Substitutions in a nanobody against a Fipvunavirus DUF1573 protein

The target, a DUF1573 domain-containing protein from Fipvunavirus (possibly one domain of it): MENWINKVLKVGNIRQNKILPLSFVATPYIKEITLIVPGCGCTTCEYDDKKRMLNVVFKTGNIPNHIIGNQEFSKIITVVYKDGSQDELFINGIKLRE

The starting nanobody, numbered sequentially along the chain: QVQLVETGGGLVQPGGSLKLSCAASGSTSNIIVMGWYRQAPGKQRELVATMSYNGQTASEDSVKGRFTISRDNAKNTVYLQMNSLKPEDTAVYYCNAPSGYRRRASYWGQGTQVTVSS

Computed backbone of the complex, before any changes:
């Protein structure tokens, strides 16, 4: 049984230095969650057990000066379950300099 | 590949203390969570305590206040301090580290026996 409806959010092109609210939707078969671990400080997460939604605030931040042009990104959120298994959720897109 | 090695188990009297260690070796750069599980004979393996690389923790209600999980990131080692031990804590204690994207299976140690008996 799958824990999540979709594990990948493709957000397309988004400007640097923006704040993007996102949600991942859990199935009714979601295992008991013990930890939700974002891979960077650029995301904050709150699981709504009643709605079965992981609500995420994603901050795109700057494109580093040494990178020419736009920057592809893939941000990972790891969900750890009580049985010791995990899922990885992804926020993928292209961060625009302009 | 990651190898997990538990140490610190043994026989103690009720009310006693033990400290378990789990050292991770191998390709450890992608380990973001390490934790402890236990299994008594004839029972299912159950969570004891788990800790993320950024210090978030979770533990079972039955051990809260008695067991403390801690971590030494420089050594890729997680510890379980077990105080006020009870006979019901008797089990094999396993270290666990979930694997990253390309490896869906968790890594498990071989286990260390903890026996709490008079």
């Amino acid at each position: 049984m799958e824990n999540w409806i979709n594990k990948v959010l493709k957000v397309g092109n988004i400007r640097q230095n923006k704040i993007l609210p996102l949600s991942f939707v859990a199935t009714p078969y979601i295992k008991e969650i013990t930890l939700i671990v974002p891979g960077c400080g650029c995301t904050t997460c709150e699981y709504d057990d009643k709605k079965r939604m992981l609500n995420v605030v994603f901050k795109t931040g700057n494109i580093p000066n040494h990178i020419i042009g736009n920057q592809e990104f893939s941000k990972i959120i790891t969900v750890v379950y009580k049985d010791g298994s995990q899922d990885e959720l992804f926020i993928n897109g292209i961060k625009l300099r302009e | 590949q990651v190898q997990l090695v538990e140490t610190g188990g043994g026989l103690v009297q009720p009310g006693g203390s033990l400290k378990l260690s789990c050292a991770a070796s191998g390709s450890t750069s992608n380990i973001i969570v390490m934790g402890w599980y236990r299994q008594a004979p004839g029972k299912q393996r159950e969570l004891v305590a788990t800790m993320s690389y950024n210090g978030q923790t979770a533990s079972e209600d039955s051990v809260k206040g008695r067991f403390t999980i801690s971590r030494d990131n420089a050594k890729n080692t997680v510890y379980l301090q077990m105080n006020s031990l009870k006979p019901e804590d008797t089990a094999v204690y396993y270290c666990n580290a979930p694997s990253g994207y390309r490896r869906r299976a968790s890594y498990w140690g071989q286990g260390t026996q903890v026996t709490v008996s008079s």

All structures and binding outcomes here are computed predictions, and none comes from an experiment.

Q: Binder Y53, in CDR2, lies against target V37 and hydrogen-bonds to the P38 backbone, while binder P98, in CDR3, rests on target Q86. What do Y53->V and P98->E do?

A: Computed binding goes down, and the starting design remains the parent. No reliable complex emerges. Valine cannot make a side-chain hydrogen bond, and glutamate replaces a rigid ring with a flexible charge, so either could contribute.

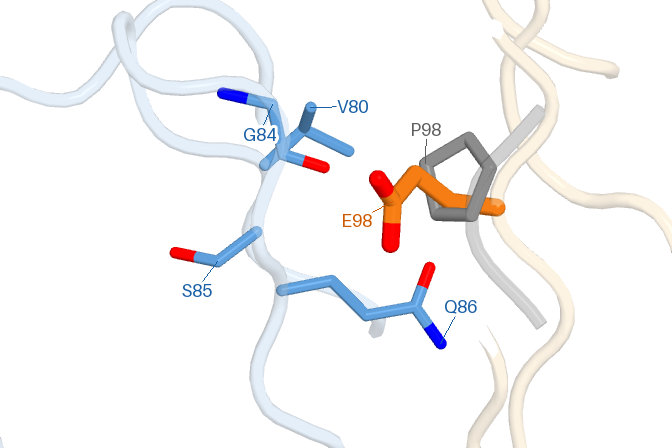
P98->E laid onto the parent's pose near target V80, G84, S85 and Q86, with the old side chain gray, the new one orange and the target blue. The close-ups each come from a single predicted structure, whose polar contacts are dashed; the description keeps to bonds found in a majority of the models.

Q: Binder M51 and T57, in CDR2, only graze target L35. How do M51->T and T57->F fare?

A: The design comes out behind in the prediction, with its placement uncertain. Such faint contacts do not explain the loss.

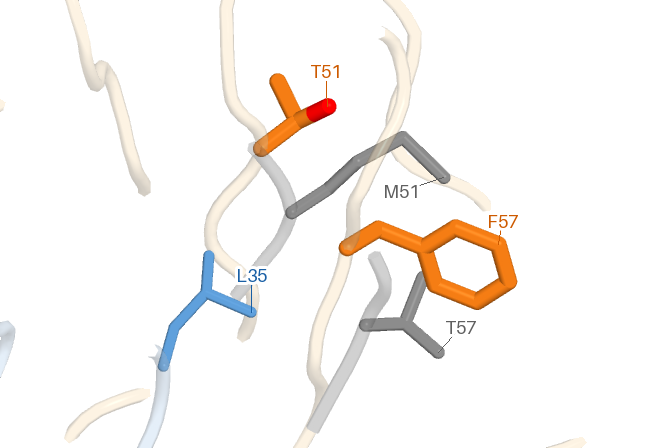
T57->F and M51->T beside target L35.

Q: Binder Q56 hydrogen-bonds to the backbone of target I36, and binder S106 to that of target G84. What follows from Q56->N and S106->R?

A: Predicted affinity decreases, and the binding mode is unresolved. The shorter asparagine may not reach the backbone, and arginine may be too long for the serine's place.

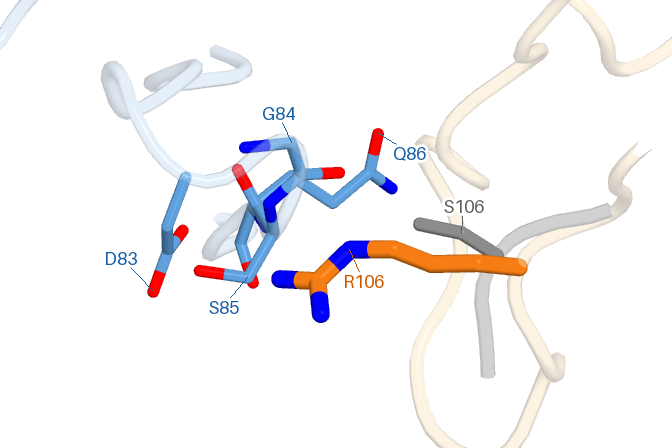
S106->R laid onto the parent's pose near target D83, G84, S85 and Q86.

Q: Binder Q56 bonds to the target's I36 backbone, and binder A58 touches target T34. How does Q56->W with A58->S compare with the parent?

A: It scores below the parent in the prediction and has no dependable pose. Tryptophan lacks glutamine's slender amide, so the backbone bond may suffer, though the more polar serine could also matter.

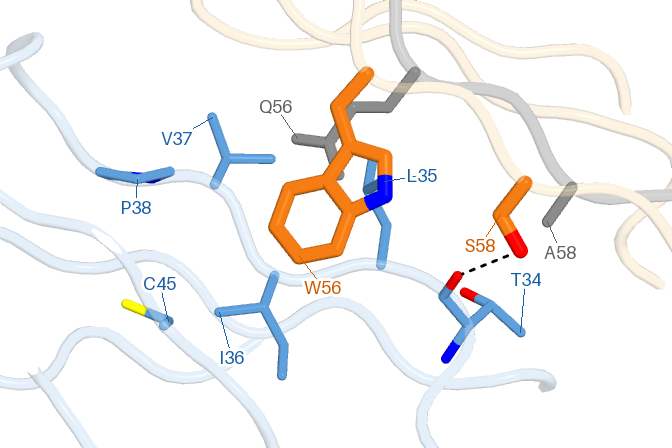
Q56->W and A58->S near target T34, L35, I36, V37 and P38.

Q: Binder I32, in CDR1, sits against target T78, and the backbone of binder S99 hydrogen-bonds to target Q86. What about I32->Q and S99->Y?

A: The pair is computed to be unfavorable, and the model cannot place the nanobody with certainty. Glutamine may weaken a nonpolar contact, or tyrosine may crowd CDR3.

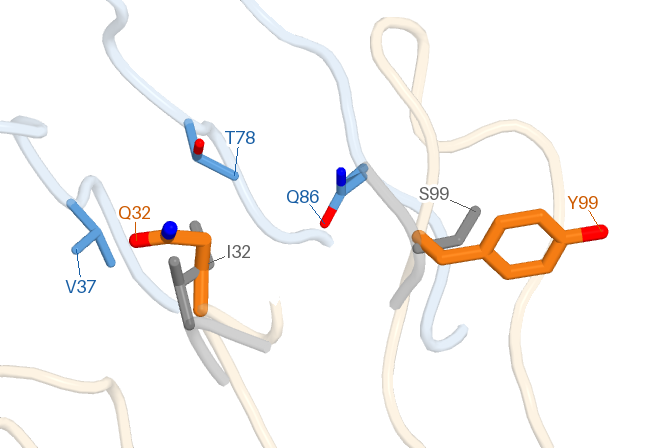
I32->Q and S99->Y laid onto the parent's pose near target V37, T78 and Q86.

Q: Binder I32 contacts target T78, while binder G100 just brushes target Q86 and E88. What happens with I32->T and G100->N?

A: Computed binding goes down, with no trustworthy arrangement of the chains. Threonine, like glutamine, makes position 32 more polar, and losing glycine may restrict the shape of CDR3.

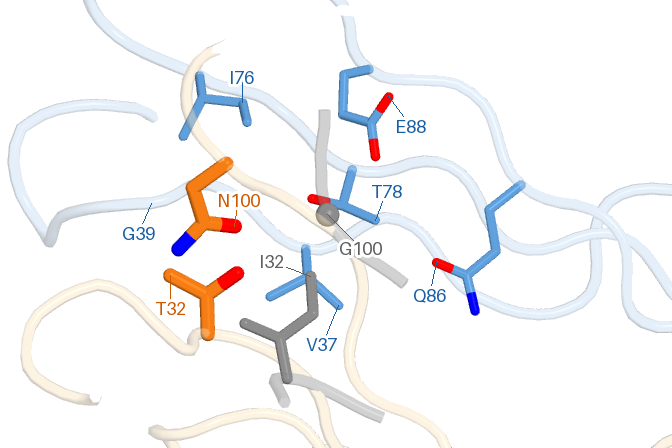
I32->T and G100->N near target V37, I76, T78, Q86 and E88.

Q: Binder I32 meets target T78, and binder Y53 engages target V37 and the P38 backbone. What do I32->V and Y53->T do?

A: Predicted affinity increases, and this design becomes the parent. Binder V32 keeps the T78 contact, T53 makes no lasting contact, and Y101 slips off target F90. These contacts do not explain the gain, but they suggest that Y53 is dispensable. Valine has threonine's shape without its hydroxyl, consistent with a nonpolar preference at 32.

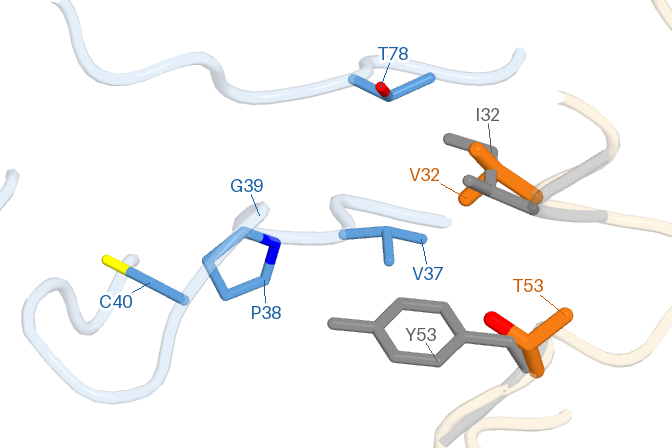
I32->V and Y53->T near target V37, P38, G39, C40 and T78.

Q: Binder S52 nestles against target V37, and binder G100 skims target Q86 and E88. How do S52->W and G100->L fare?

A: The design comes out far behind in the prediction, without a well-defined complex. Both substitutions add considerable bulk where there may be little room.

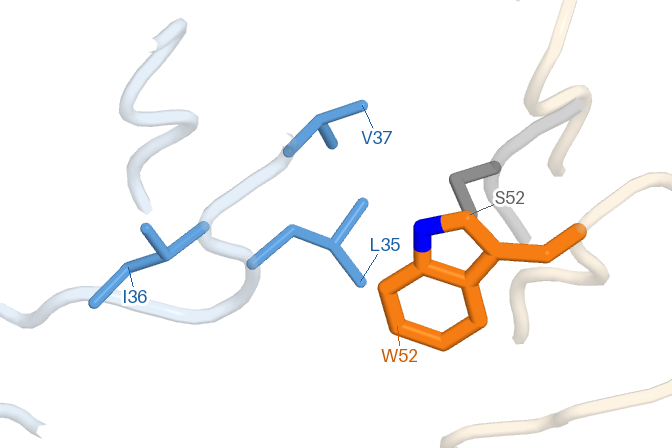
S52->W near target L35, I36 and V37.

Q: Binder T50 leans on target L35, and binder S106 bonds to the target's G84 backbone. What is the effect of T50->Y and S106->E?

A: Computed binding goes down sharply, and no pose is convincing. Tyrosine may overfill the space by L35, while glutamate cannot donate serine's hydrogen bond and brings negative charge toward target D83.

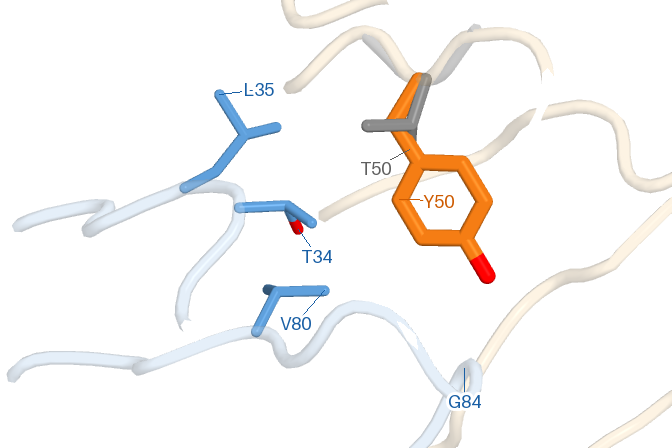
T50->Y laid onto the parent's pose near target T34, L35, V80 and G84.

Q: Binder P98 rests on target Q86, which binder S99 touches only lightly in this parent. What comes of P98->I and S99->T?

A: The pair is computed to be strongly unfavorable, and the docking is uncertain. Serine to threonine is a modest change, so losing proline's hold on the loop backbone is a plausible but untested cause.

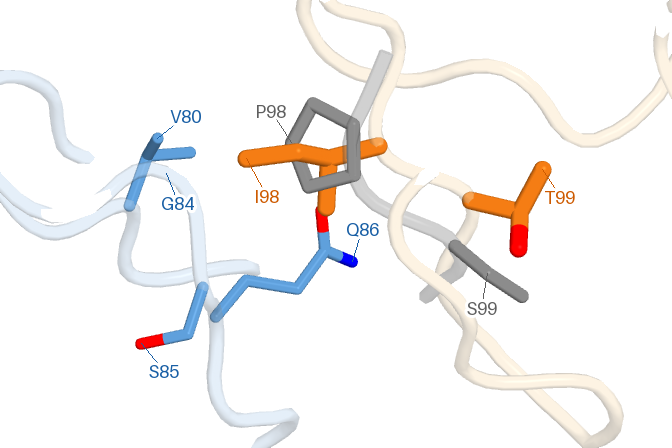
P98->I and S99->T laid onto the parent's pose near target V80, G84, S85 and Q86.

Q: Binder G100 grazes target Q86 and E88, and binder S106 bonds to the target's G84 backbone. How does G100->P with S106->K compare?

A: It scores far below the parent in the prediction, with no settled binding mode. Proline forbids many backbone angles open to glycine, and lysine is another long, charged replacement at 106.

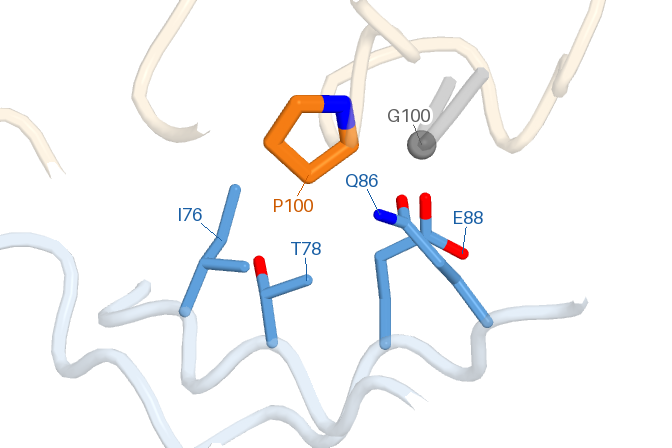
G100->P near target I76, T78, Q86 and E88.

Q: Binder T57 has only a glancing contact with target L35, and binder S106 bonds to the target's G84 backbone. What do T57->F and S106->V do?

A: Computed binding goes up greatly, and both substitutions carry forward. Binder F57 still hardly reaches L35, whereas V106 lies against target S85. Binder N96 now hydrogen-bonds to the G84 backbone, both N96 and P98 press on G84, and binder V33 loses target L35. A compact, uncharged residue at 106 may let CDR3 settle against this stretch, though neither substitution is tested alone. The earlier loss with T57->F may therefore reflect its partner, M51->T.

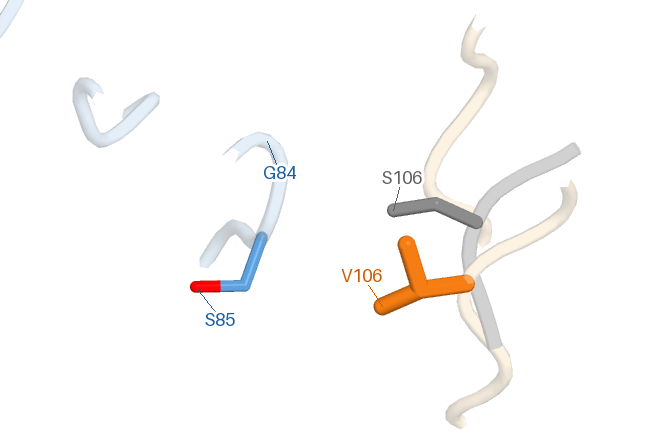
S106->V beside target G84 and S85.

Q: Binder P98 now covers target G84, S85 and Q86. Binder Y101 lies on target E88 and F90, and its backbone hydrogen-bonds to E88. What about P98->A and Y101->F?

A: Predicted affinity decreases steeply, and the nanobody's position becomes doubtful. Phenylalanine keeps the aromatic ring while alanine gives up proline's rigidity, which points toward position 98, although the missing hydroxyl could count too.

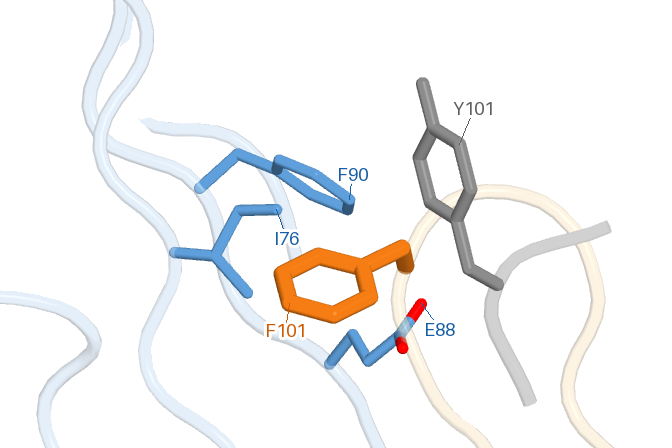
Y101->F laid onto the parent's pose near target I76, E88 and F90.

Q: With binder P98 on target G84 to Q86 and binder Y101 on target E88 and F90, what follows from P98->L and Y101->R?

A: The design comes out far behind in the prediction. Binder L98 touches target V80 and Q86, and R101 keeps the backbone bond to E88 but lies against target I76 instead of F90. The backbones of binder S99 and A105 bond to Q86, and binder R104 meets E88. However, binder N96 loses G84 and V106 loses S85, suggesting that the new contacts cannot replace the fit at those target residues.

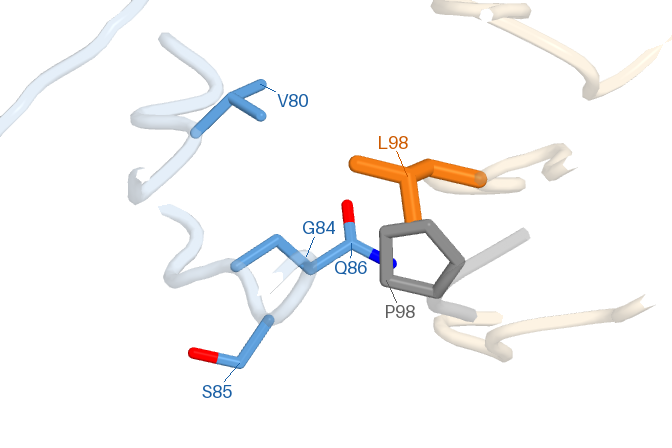
P98->L near target V80, G84, S85 and Q86.

Q: Binder T50 contacts target L35, and binder P98 spans target G84 to Q86. How do T50->Y and P98->L fare together?

A: They are computed to be strongly unfavorable and yield no credible pose. Each has already appeared in a losing design, so crowding at 50 and an altered loop at 98 both remain plausible.

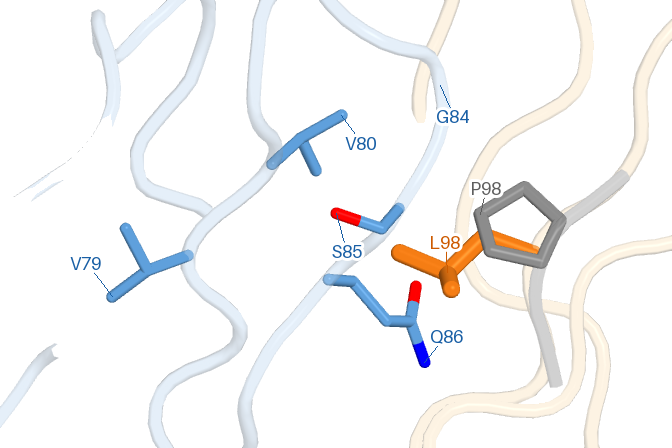
P98->L laid onto the parent's pose near target V79, V80, G84, S85 and Q86.

Q: Binder S52 sits against target V37, and binder S99 only brushes target Q86. What happens with S52->A and S99->V?

A: The design scores above the parent in the prediction and takes its place. Binder A52 keeps the V37 contact, and V99 remains marginal at Q86. A small nonpolar side chain may suit the target's valine better than a hydroxyl does, but the nearly unchanged contacts cannot assign the credit.

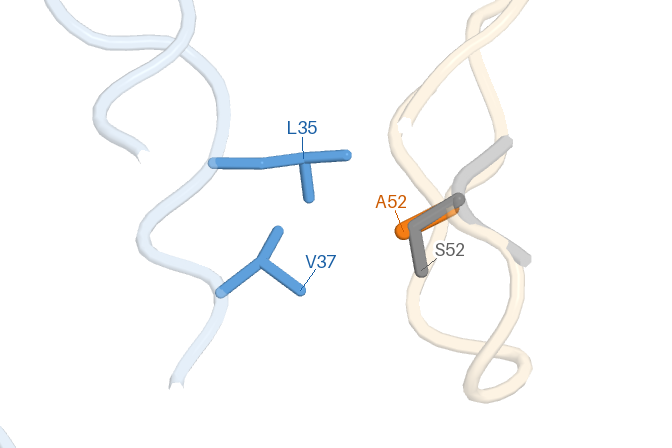
S52->A beside target L35 and V37.

Q: Binder V32 lies against target V37 and T78, while binder N96 touches target G84 and bonds to its backbone. What do V32->F and N96->E do?

A: Computed binding goes down a long way, and the complex is poorly defined. Phenylalanine may be too large at 32, and glutamate lacks asparagine's hydrogen-bond donor.

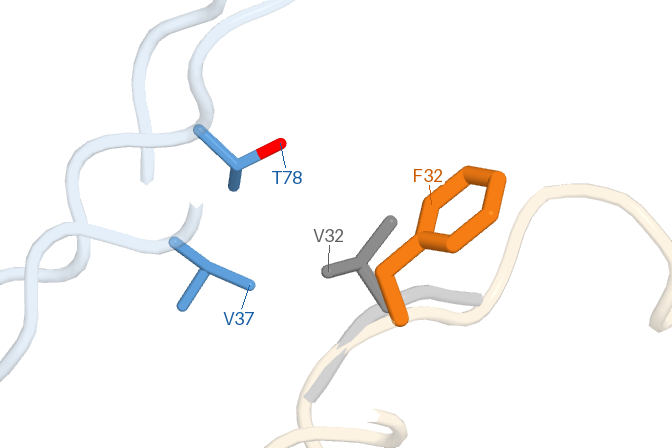
V32->F laid onto the parent's pose near target V37 and T78.

Q: Binder N96 touches and hydrogen-bonds to target G84, and binder V99 skims target Q86. What is the effect of N96->Y and V99->A?

A: Predicted affinity decreases greatly, with no reliable placement, so the parent stays. Tyrosine probably cannot reproduce the short amide's fit against G84, though the alanine may contribute.

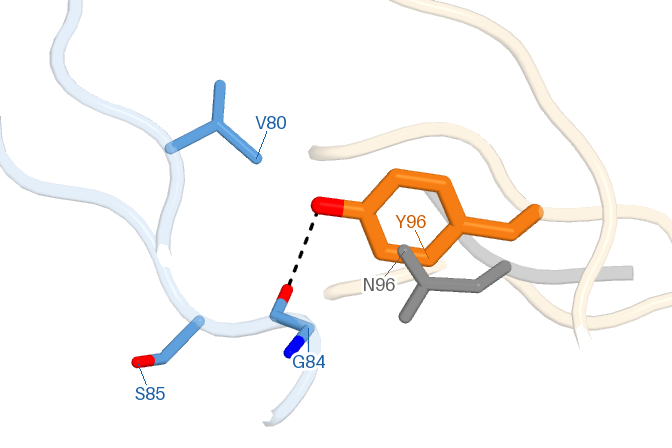
N96->Y near target V80, G84 and S85.

The best design overall carries I32->V, S52->A, Y53->T, T57->F, S99->V and S106->V. It comes out far ahead of the start in the prediction, and its interface is modelled with confidence.

Its sequence: QVQLVETGGGLVQPGGSLKLSCAASGSTSNIVVMGWYRQAPGKQRELVATMATNGQFASEDSVKGRFTISRDNAKNTVYLQMNSLKPEDTAVYYCNAPVGYRRRAVYWGQGTQVTVSS

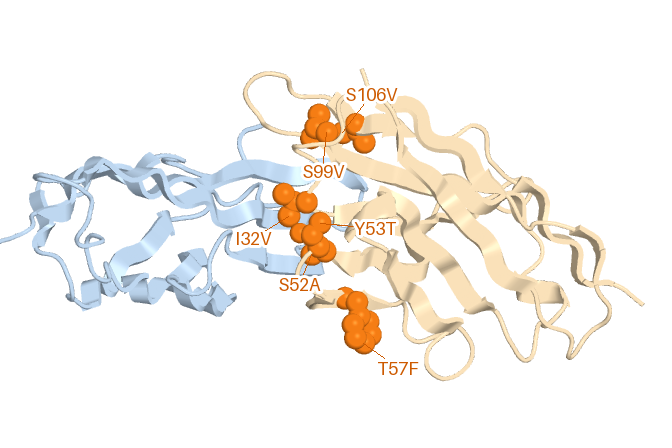
The whole final complex, with the target pale blue, the binder pale orange and the side chains that differ from the start as orange spheres.

The predictions favor a close fit along target K82 to Q86. Binder N96 supplies an amide for the G84 backbone, P98 a rigid ring over G84 to Q86, and V106 a compact nonpolar contact with S85. In the framework, binder Y37 bonds to the target's K82 and G84 backbones and L47 rests on K82, although neither is varied.

On the neighboring strands, the predictions favor small side chains: binder V32 against target V37 and T78, V33 against V80, T50 against L35, and A52 against V37. Binder Q56 offers an amide to the target's I36 backbone, and Y101 an aromatic ring to target E88 and F90.

The predictions disfavor designs with large aromatics at binder 32, 50, 52 or 96, polar residues at 32, long charged residues at 106, or replacements for Q56, N96, P98, G100 or Y101. Because every substitution comes paired with another, each of these preferences is an inference.